The target is an archaeal aspartate carbamoyltransferase, an enzyme of pyrimidine biosynthesis, and the sequence may cover only one domain. Its site is a largely helical, hydrophobic surface edged with lysines, engaged by the second and third helices of a 63-residue minibinder. All structures and binding outcomes here are computed, and none has been measured.

Target sequence: MPVLNAGDGAGHHPTQTLLDLYTIKKESHLENLSIALVGDLKYGRTVHSLAYALSLFGADITLVSPASLRMPDSIKSDLSCKGTQVRETCDLGEVITNVDVLYMTRIQRERFPDPVEYKKVASCYRITPEFMAGAREGLIVMHPLPRVDEIAPSVDETPHARYFQQSFYGVPVRMALLKMLIGGGC

Starting binder: KLIKITIKKIKKIIKKVKNKKKRKKNLILVLLDTIDELFDTGDKKSKKAITTIITILIIIIKA

Backbone model:
């Protein structure tokens, strides 16, 4: 049956996508945005939904992933049809000087049966305060949490870290949804 | 008051903006502004306002 995995992404994570857009608006900007989406772009449903939403704002999107975890061609084709061209690279270092938002995601160990391959991938998509030295002054780092190794704990102390603020913004929205469901007698 | 203002803005956008992509963008911006106002005024929300905002966002994202 043809509807097993719709490529539009719009219905996957509407609450998380709203929170991500709010975080970008509050901590950075939505107009003329340059953003890197980093990590597992093949299975990361949050990133798929976010990419579609960002295309409505004309964002300059760069996709950064290992070759085995690239964003599906169907999603890239959908974005292109909507007038959004995305750039792709495997090299996280290529984007650090050129983006306003670095959106990091977890790369799951379970995606790599070979532990040696996982270790290699994990080390290539990890950021540290030294890596952040090349960032634009206003660059923010976002992550939908929880993290594993992709963001060194010392990055938390940098002025670029915004993933805790991102998480904080989610609390009132989720509480409001819960109050609606409970108060409505559902 | 916030809810009525938000609904009025939404109705105006639906009536005036016919381009589907631009309409989605403008509706999302209204929702983000409404969320910002909710944070500024504290957490005094009615179920109807919250339902309307989330429902409209889901419709915008799915469409």
């Amino acid at each position: 049956m043809p509807v097993l995995n719709a490529g539009d992404g719009a219905g996957h994570h509407p609450t998380q996508t709203l929170l991500d857009l709010y975080t970008i608006k509050k901590e950075s900007h939505l107009e003329n945005l340059s953003i890197a989406l980093v990590g597992d772009l093949k299975y990361g449903r949050t990133v798929h939904s976010l990419a579609y939403a960002l295309s409505l704002f004309g964002a300059d999107i760069t996709l950064v992933s290992p070759a085995s975890l690239r964003m599906p061609d169907s999603i890239k084709s959908d974005l292109s049809c909507k007038g959004t061209q995305v750039r792709e690279t495997c090299d996280l270092g290529e984007v650090i000087t050129n983006v306003d938002v670095l959106y990091m995601t977890r790369i799951q160990r379970e995606r790599f049966p070979d532990p040696v391959e996982y270790k290699k991938v994990a080390s290539c998509y990890r950021i540290t305060p030294e890596f952040m030295a090349g960032a634009r002054e206003g660059l923010i780092v976002m992550h939908p949490l929880p993290r594993v190794d992709e963001i060194a704990p010392s990055v938390d102390e940098t002025p670029h870290a915004r993933y805790f603020q991102q998480s904080f913004y989610g609390v009132p929205v989720r509480m409001a949804l819960l109050k609606m469901l409970i108060g409505g007698g559902c | 008051k916030l809810i009525k203002i938000t609904i009025k803005k939404i109705k105006k956008i639906i009536k005036k903006v016919k381009n589907k992509k631009k309409r989605k963008k403008n509706l999302i911006l209204v929702l983000l502004d409404t969320i910002d106002e909710l944070f500024d005024t504290g957490d005094k929300k009615s179920k109807k306002a919250i339902t309307t905002i989330i429902t409209i966002l889901i419709i915008i994202i799915k469409a």

Each variant makes one substitution in the baseline, the best design up to that point.

## Variant 1: Lys21 to Leu

Binder Lys21, in helix 2, rests against target Leu56 and hydrogen-bonds to the backbone of target Lys82. With Leu here, the binder is predicted to be weaker than the baseline, which is kept. Leucine still meets Leu56, but its side chain cannot donate a hydrogen bond, and the pose shifts. That polar link probably helps position the helix.

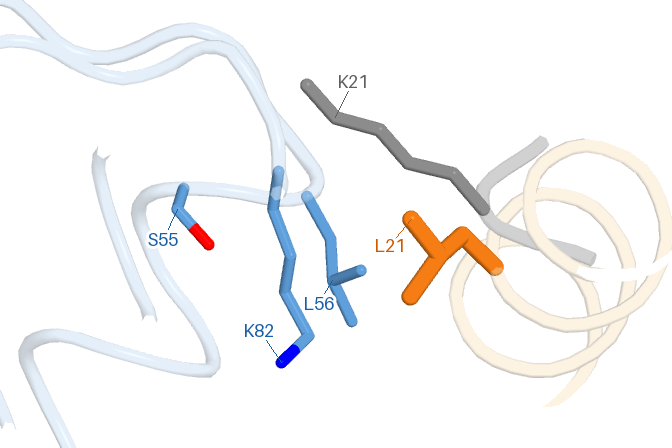
Lys21 to Leu near target Ser55, Leu56 and Lys82, with the old side chain gray, the new one orange and target residues blue. Each close-up shows one of several predicted models, with close polar atoms joined by dashes; the text goes by what most predictions agree on, which may be fewer bonds.

## Variant 2: Ile50 to Leu

Binder Ile50, in helix 3, contacts target Ala176. According to the model, Leu likely leaves binding unchanged, and the baseline stands. The new side chain only grazes target Val173, and binder Leu57 loses target Leu18. Close packing at position 50 appears dispensable here.

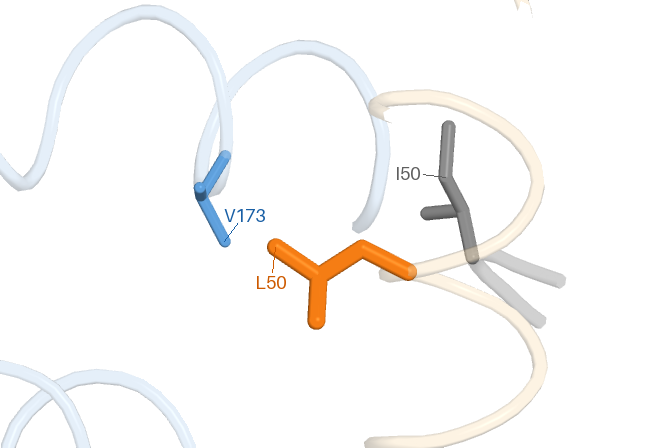
Ile50 to Leu near target Val173, with the old binder superimposed on the new pose.

## Variant 3: Ile35 to Leu

Binder Ile35, in helix 2, lies against target Leu18 and Tyr22. The predicted verdict on Leu is an improved binder, which becomes the baseline. Leucine keeps both partners, while binder Ile50 gains target Pro172 and binder Leu57 gains target Pro14. Leucine branches farther from the backbone and favors helices, which may let both helices settle better.

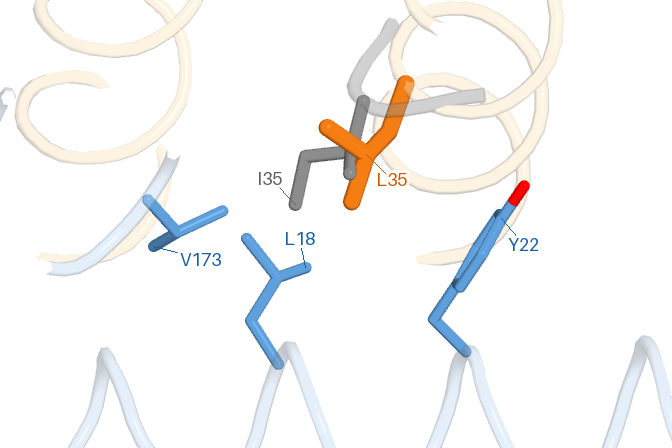
Ile35 to Leu near target Leu18, Tyr22 and Val173.

## Variant 4: Lys25 to Arg

Binder Lys25, in helix 2, forms a salt bridge with target Glu31 and lies across target Leu56 and Phe57. The Arg substitution is computed to be inconsequential and is not retained. Of those partners arginine keeps only Phe57, while binder Lys47 reaches target Ala176. The salt bridge seems to contribute little.

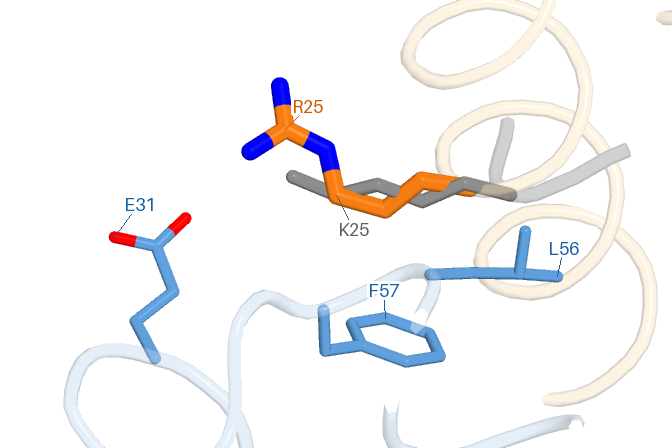
Lys25 to Arg near target Glu31, Leu56 and Phe57.

## Variant 5: Leu32 to Gln

Binder Leu32, in helix 2, sits among target Leu18, Leu21, Tyr22 and Lys25. With Gln, the design is expected to bind far more loosely than the baseline and is dropped. The model cannot place this variant reliably, so its contacts are unknown. A polar amide is probably costly to bury among these largely nonpolar surfaces.

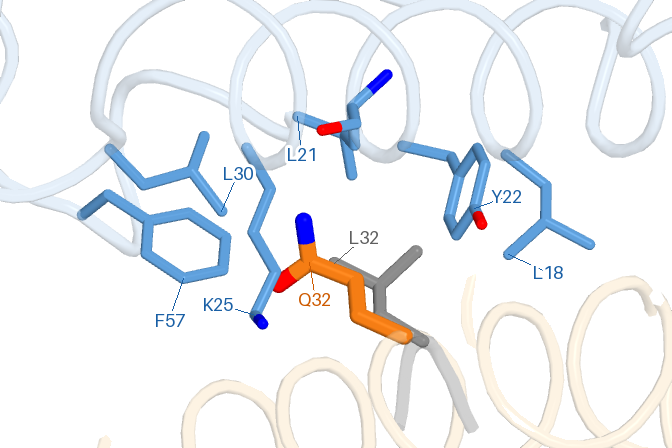
Leu32 to Gln, superimposed on the earlier pose, near target Leu18, Leu21, Tyr22, Lys25, Leu30 and Phe57.

## Variant 6: Ile53 to Thr

Binder Ile53, in helix 3, only brushes target Leu18. The Thr variant is predicted to be comparable to the baseline, which stays. Threonine makes no consistent target contact, and the pose shifts: binder Ile50 loses its packing, while binder Asp36 gains a salt bridge to target Lys25 and new packing appears elsewhere. These changes may offset one another.

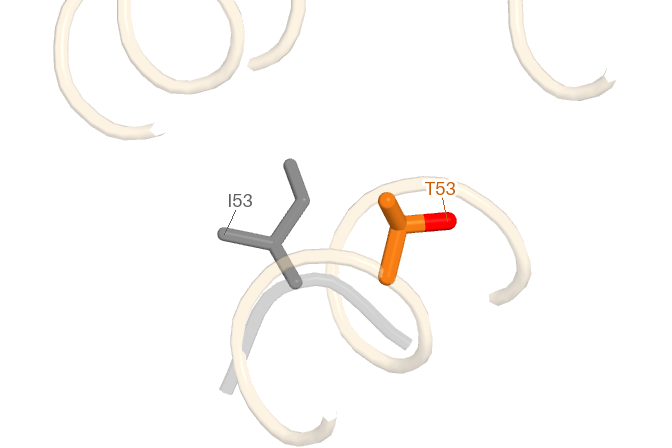
Ile53 to Thr, with the old binder superimposed on the new pose and no target residue near enough to draw.

## Variant 7: Lys24 to Leu

Binder Lys24, in helix 2, leans on target Leu56. The model suggests that Leu has no appreciable effect on binding, so Lys remains. Leucine keeps the contact, and the pose shifts with much the same trade as in the preceding variant. An aliphatic chain apparently suffices here, charged or not.

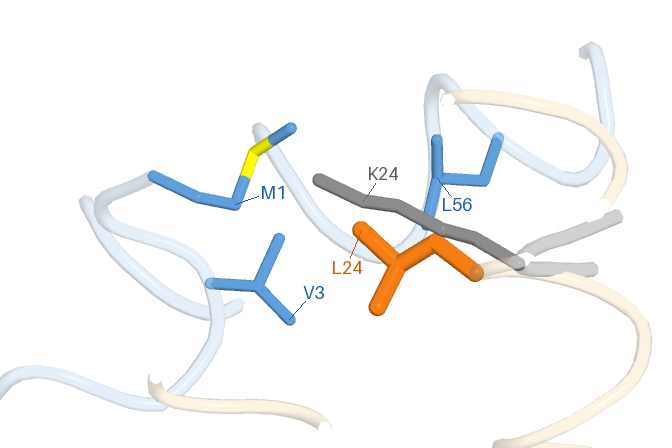
Lys24 to Leu near target Met1, Val3 and Leu56.

## Variant 8: Ile61 to Met

Binder Ile61, near the end of helix 3, touches target His12 and Pro14. The Met variant is modelled as an improved binder and becomes the baseline. Methionine contacts target Ala53 instead, while binder Lys47 gains target Ala176 and binder Ile53 gains target Leu18. The longer, flexible chain plausibly reaches a surface that isoleucine cannot.

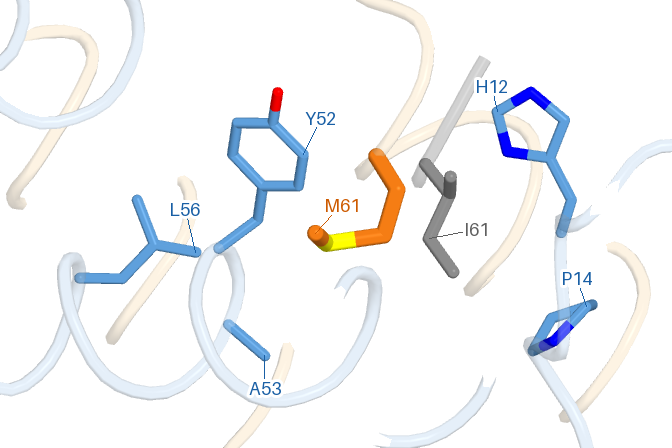
Ile61 to Met near target His12, Pro14, Tyr52, Ala53 and Leu56.

## Variant 9: Lys25 to Arg

In the baseline now carrying Met61, binder Lys25 still pairs with target Glu31 and contacts target Leu56 and Phe57. Arg again makes no predicted difference and is not adopted. It keeps both hydrophobic contacts but lacks the salt bridge, reinforcing the inference that this ion pair is optional.

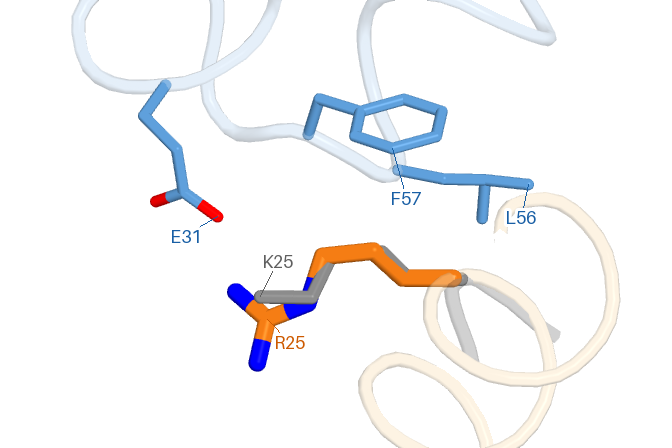
Lys25 to Arg in the Met61 background, near target Glu31, Leu56 and Phe57.

## Variant 10: Leu57 to Phe

Binder Leu57, in helix 3, contacts target Pro14 and Leu18. With Phe, the design is expected to bind far more tightly, and it becomes the baseline. The ring keeps both partners and adds target Thr17 and Leu21, while binder Phe39 and Ile54 gain target Val173. A broad, rigid side chain probably fills a hollow that leucine leaves partly empty.

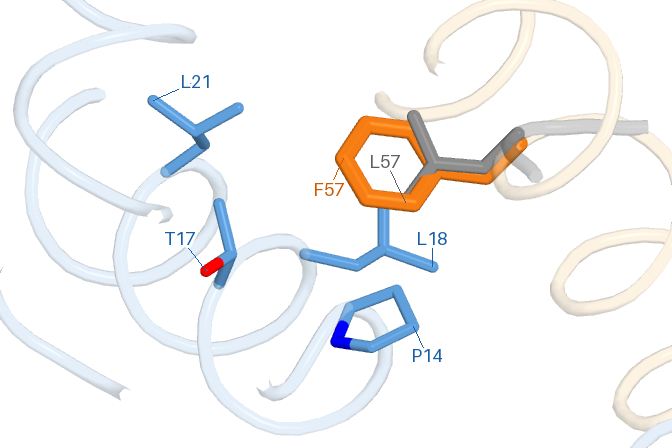
Leu57 to Phe near target Pro14, Thr17, Leu18 and Leu21.

## Variant 11: Lys24 to Trp

Binder Lys24 still rests on target Leu56. With Trp here, the binder is predicted to be far weaker than the baseline and is discarded. Tryptophan also touches Leu56, so the contacts do not explain the loss. Because leucine was tolerated in an earlier baseline, the bulk of the indole is a more plausible cause than the missing charge.

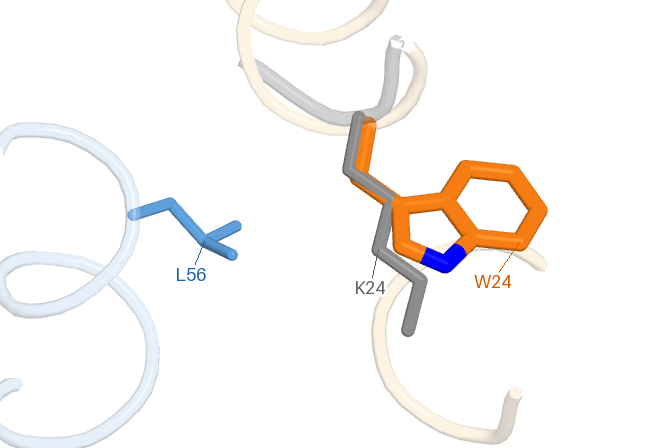
Lys24 to Trp near target Leu56.

## Variant 12: Ile54 to Thr

Binder Ile54, in helix 3, nestles against target Val173 and Leu177. By the model's account, Thr likely diminishes binding, and Ile is kept. Threonine only skims target Thr15, Leu18 and Val173, and binder Phe39 loses Val173. The smaller, more polar side chain probably underfills this hydrophobic patch.

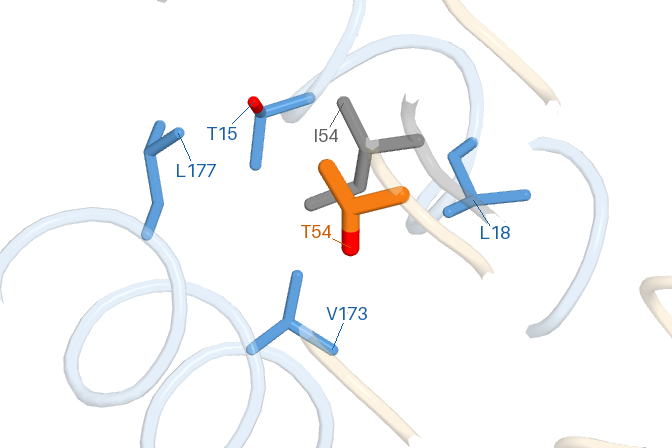
Ile54 to Thr near target Thr15, Leu18, Val173 and Leu177.

## Variant 13: Thr51 to Ile

Binder Thr51, in helix 3, contacts target Met180. The computed verdict on Ile is an equivalent binder, so the baseline holds. Isoleucine adds target Ala176 and Leu177, while the salt bridge from binder Lys25 to target Glu31 disappears. That bridge seemed dispensable earlier, so the added packing probably offers little.

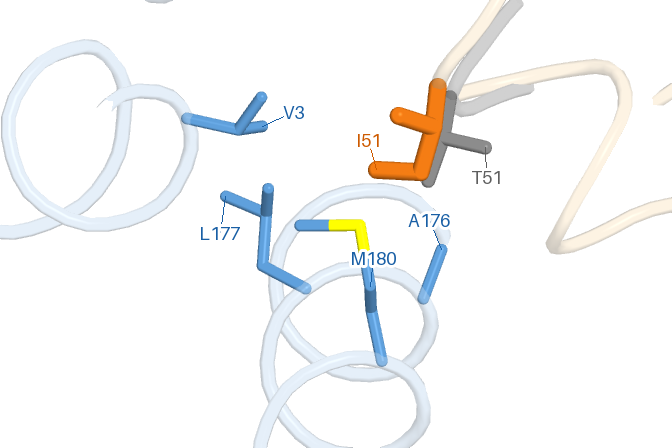
Thr51 to Ile near target Val3, Ala176, Leu177 and Met180.

## Variant 14: Phe57 to Met

Binder Phe57 spans target Pro14, Thr17, Leu18 and Leu21. Replacing it with Met is predicted to be strongly detrimental, and Phe stays. Methionine retains only Leu18, the pose shifts, and binder Leu32, Leu35 and Phe39 each lose a partner. Since both leucine and methionine fall well short, the ring's shape likely matters beyond hydrophobicity alone.

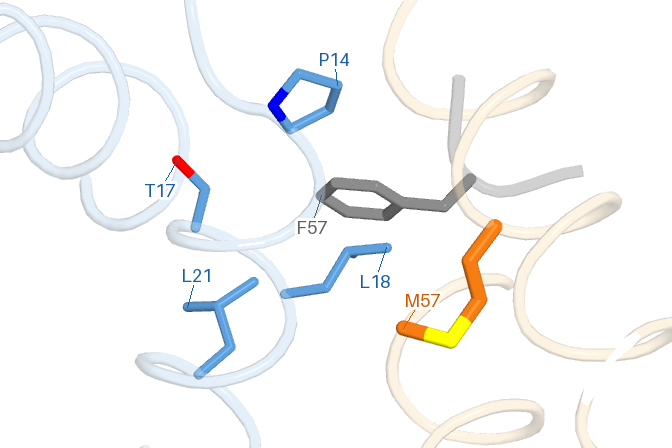
Phe57 to Met near target Pro14, Thr17, Leu18 and Leu21.

## Variant 15: Lys47 to Tyr

Binder Lys47, in helix 3, lies along target Ala176 and Lys179. The Tyr variant is expected to bind about as tightly as the baseline and is not carried forward. Tyrosine keeps both contacts and adds target Met175, suggesting a permissive position where extra surface earns little.

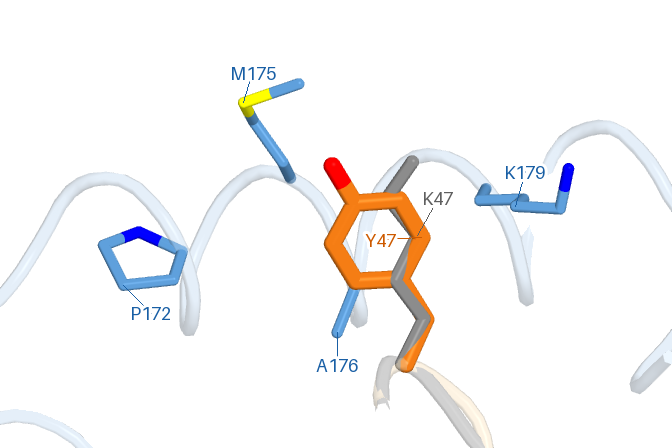
Lys47 to Tyr near target Pro172, Met175, Ala176 and Lys179.

## Variant 16: Phe39 to Tyr

Binder Phe39, in helix 2, contacts target Tyr22, Tyr169, Pro172 and Val173. With Tyr, the binder is predicted to match the baseline, which is retained. Tyrosine hydrogen-bonds to the backbone of target Tyr169 but loses Val173, and binder Leu35 loses target Leu18. The polar gain may simply balance the lost packing.

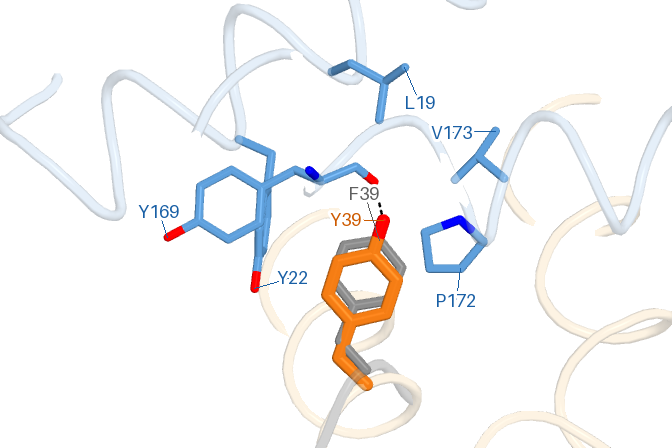
Phe39 to Tyr near target Leu19, Tyr22, Tyr169, Pro172 and Val173.

## Final design

The best design is variant 10, combining Ile35 to Leu, Ile61 to Met and Leu57 to Phe. It is predicted to bind far better than the starting design, with a confidently modelled interface.

Final binder: KLIKITIKKIKKIIKKVKNKKKRKKNLILVLLDTLDELFDTGDKKSKKAITTIITIFIIIMKA

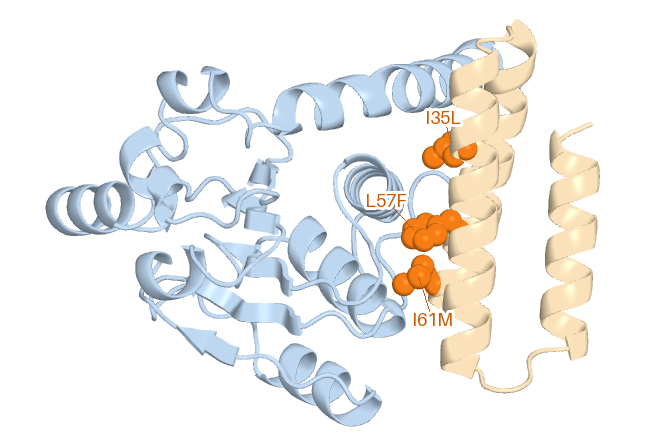
The final complex, with the target pale blue, the binder pale orange and the side chains that differ from the start as orange spheres.

## What the target favors

The predictions favor a closely fitted hydrophobic core around target Leu18, Leu21 and Tyr22, supplied by binder Leu32, Leu35 and an aromatic ring at 57. Beside this core, they favor Ile at binder position 54 against target Val173 and Leu177, Met at 61 reaching target Ala53, and Lys at 21 donating a hydrogen bond to the target backbone. Binder Asp33 and Asp36 pair with target Lys25 and Lys26, respectively, but their importance is untested.

Binder position 39 accepts Phe or Tyr, and positions 25, 47, 50, 51 and 53 tolerate the substitutions tried without predicted gain, even where contacts are added. The changes to avoid, by these predictions, are polar side chains at binder positions 32 and 54, an aliphatic replacement for the ring at 57, loss of the hydrogen-bond donor at 21, and tryptophan at 24.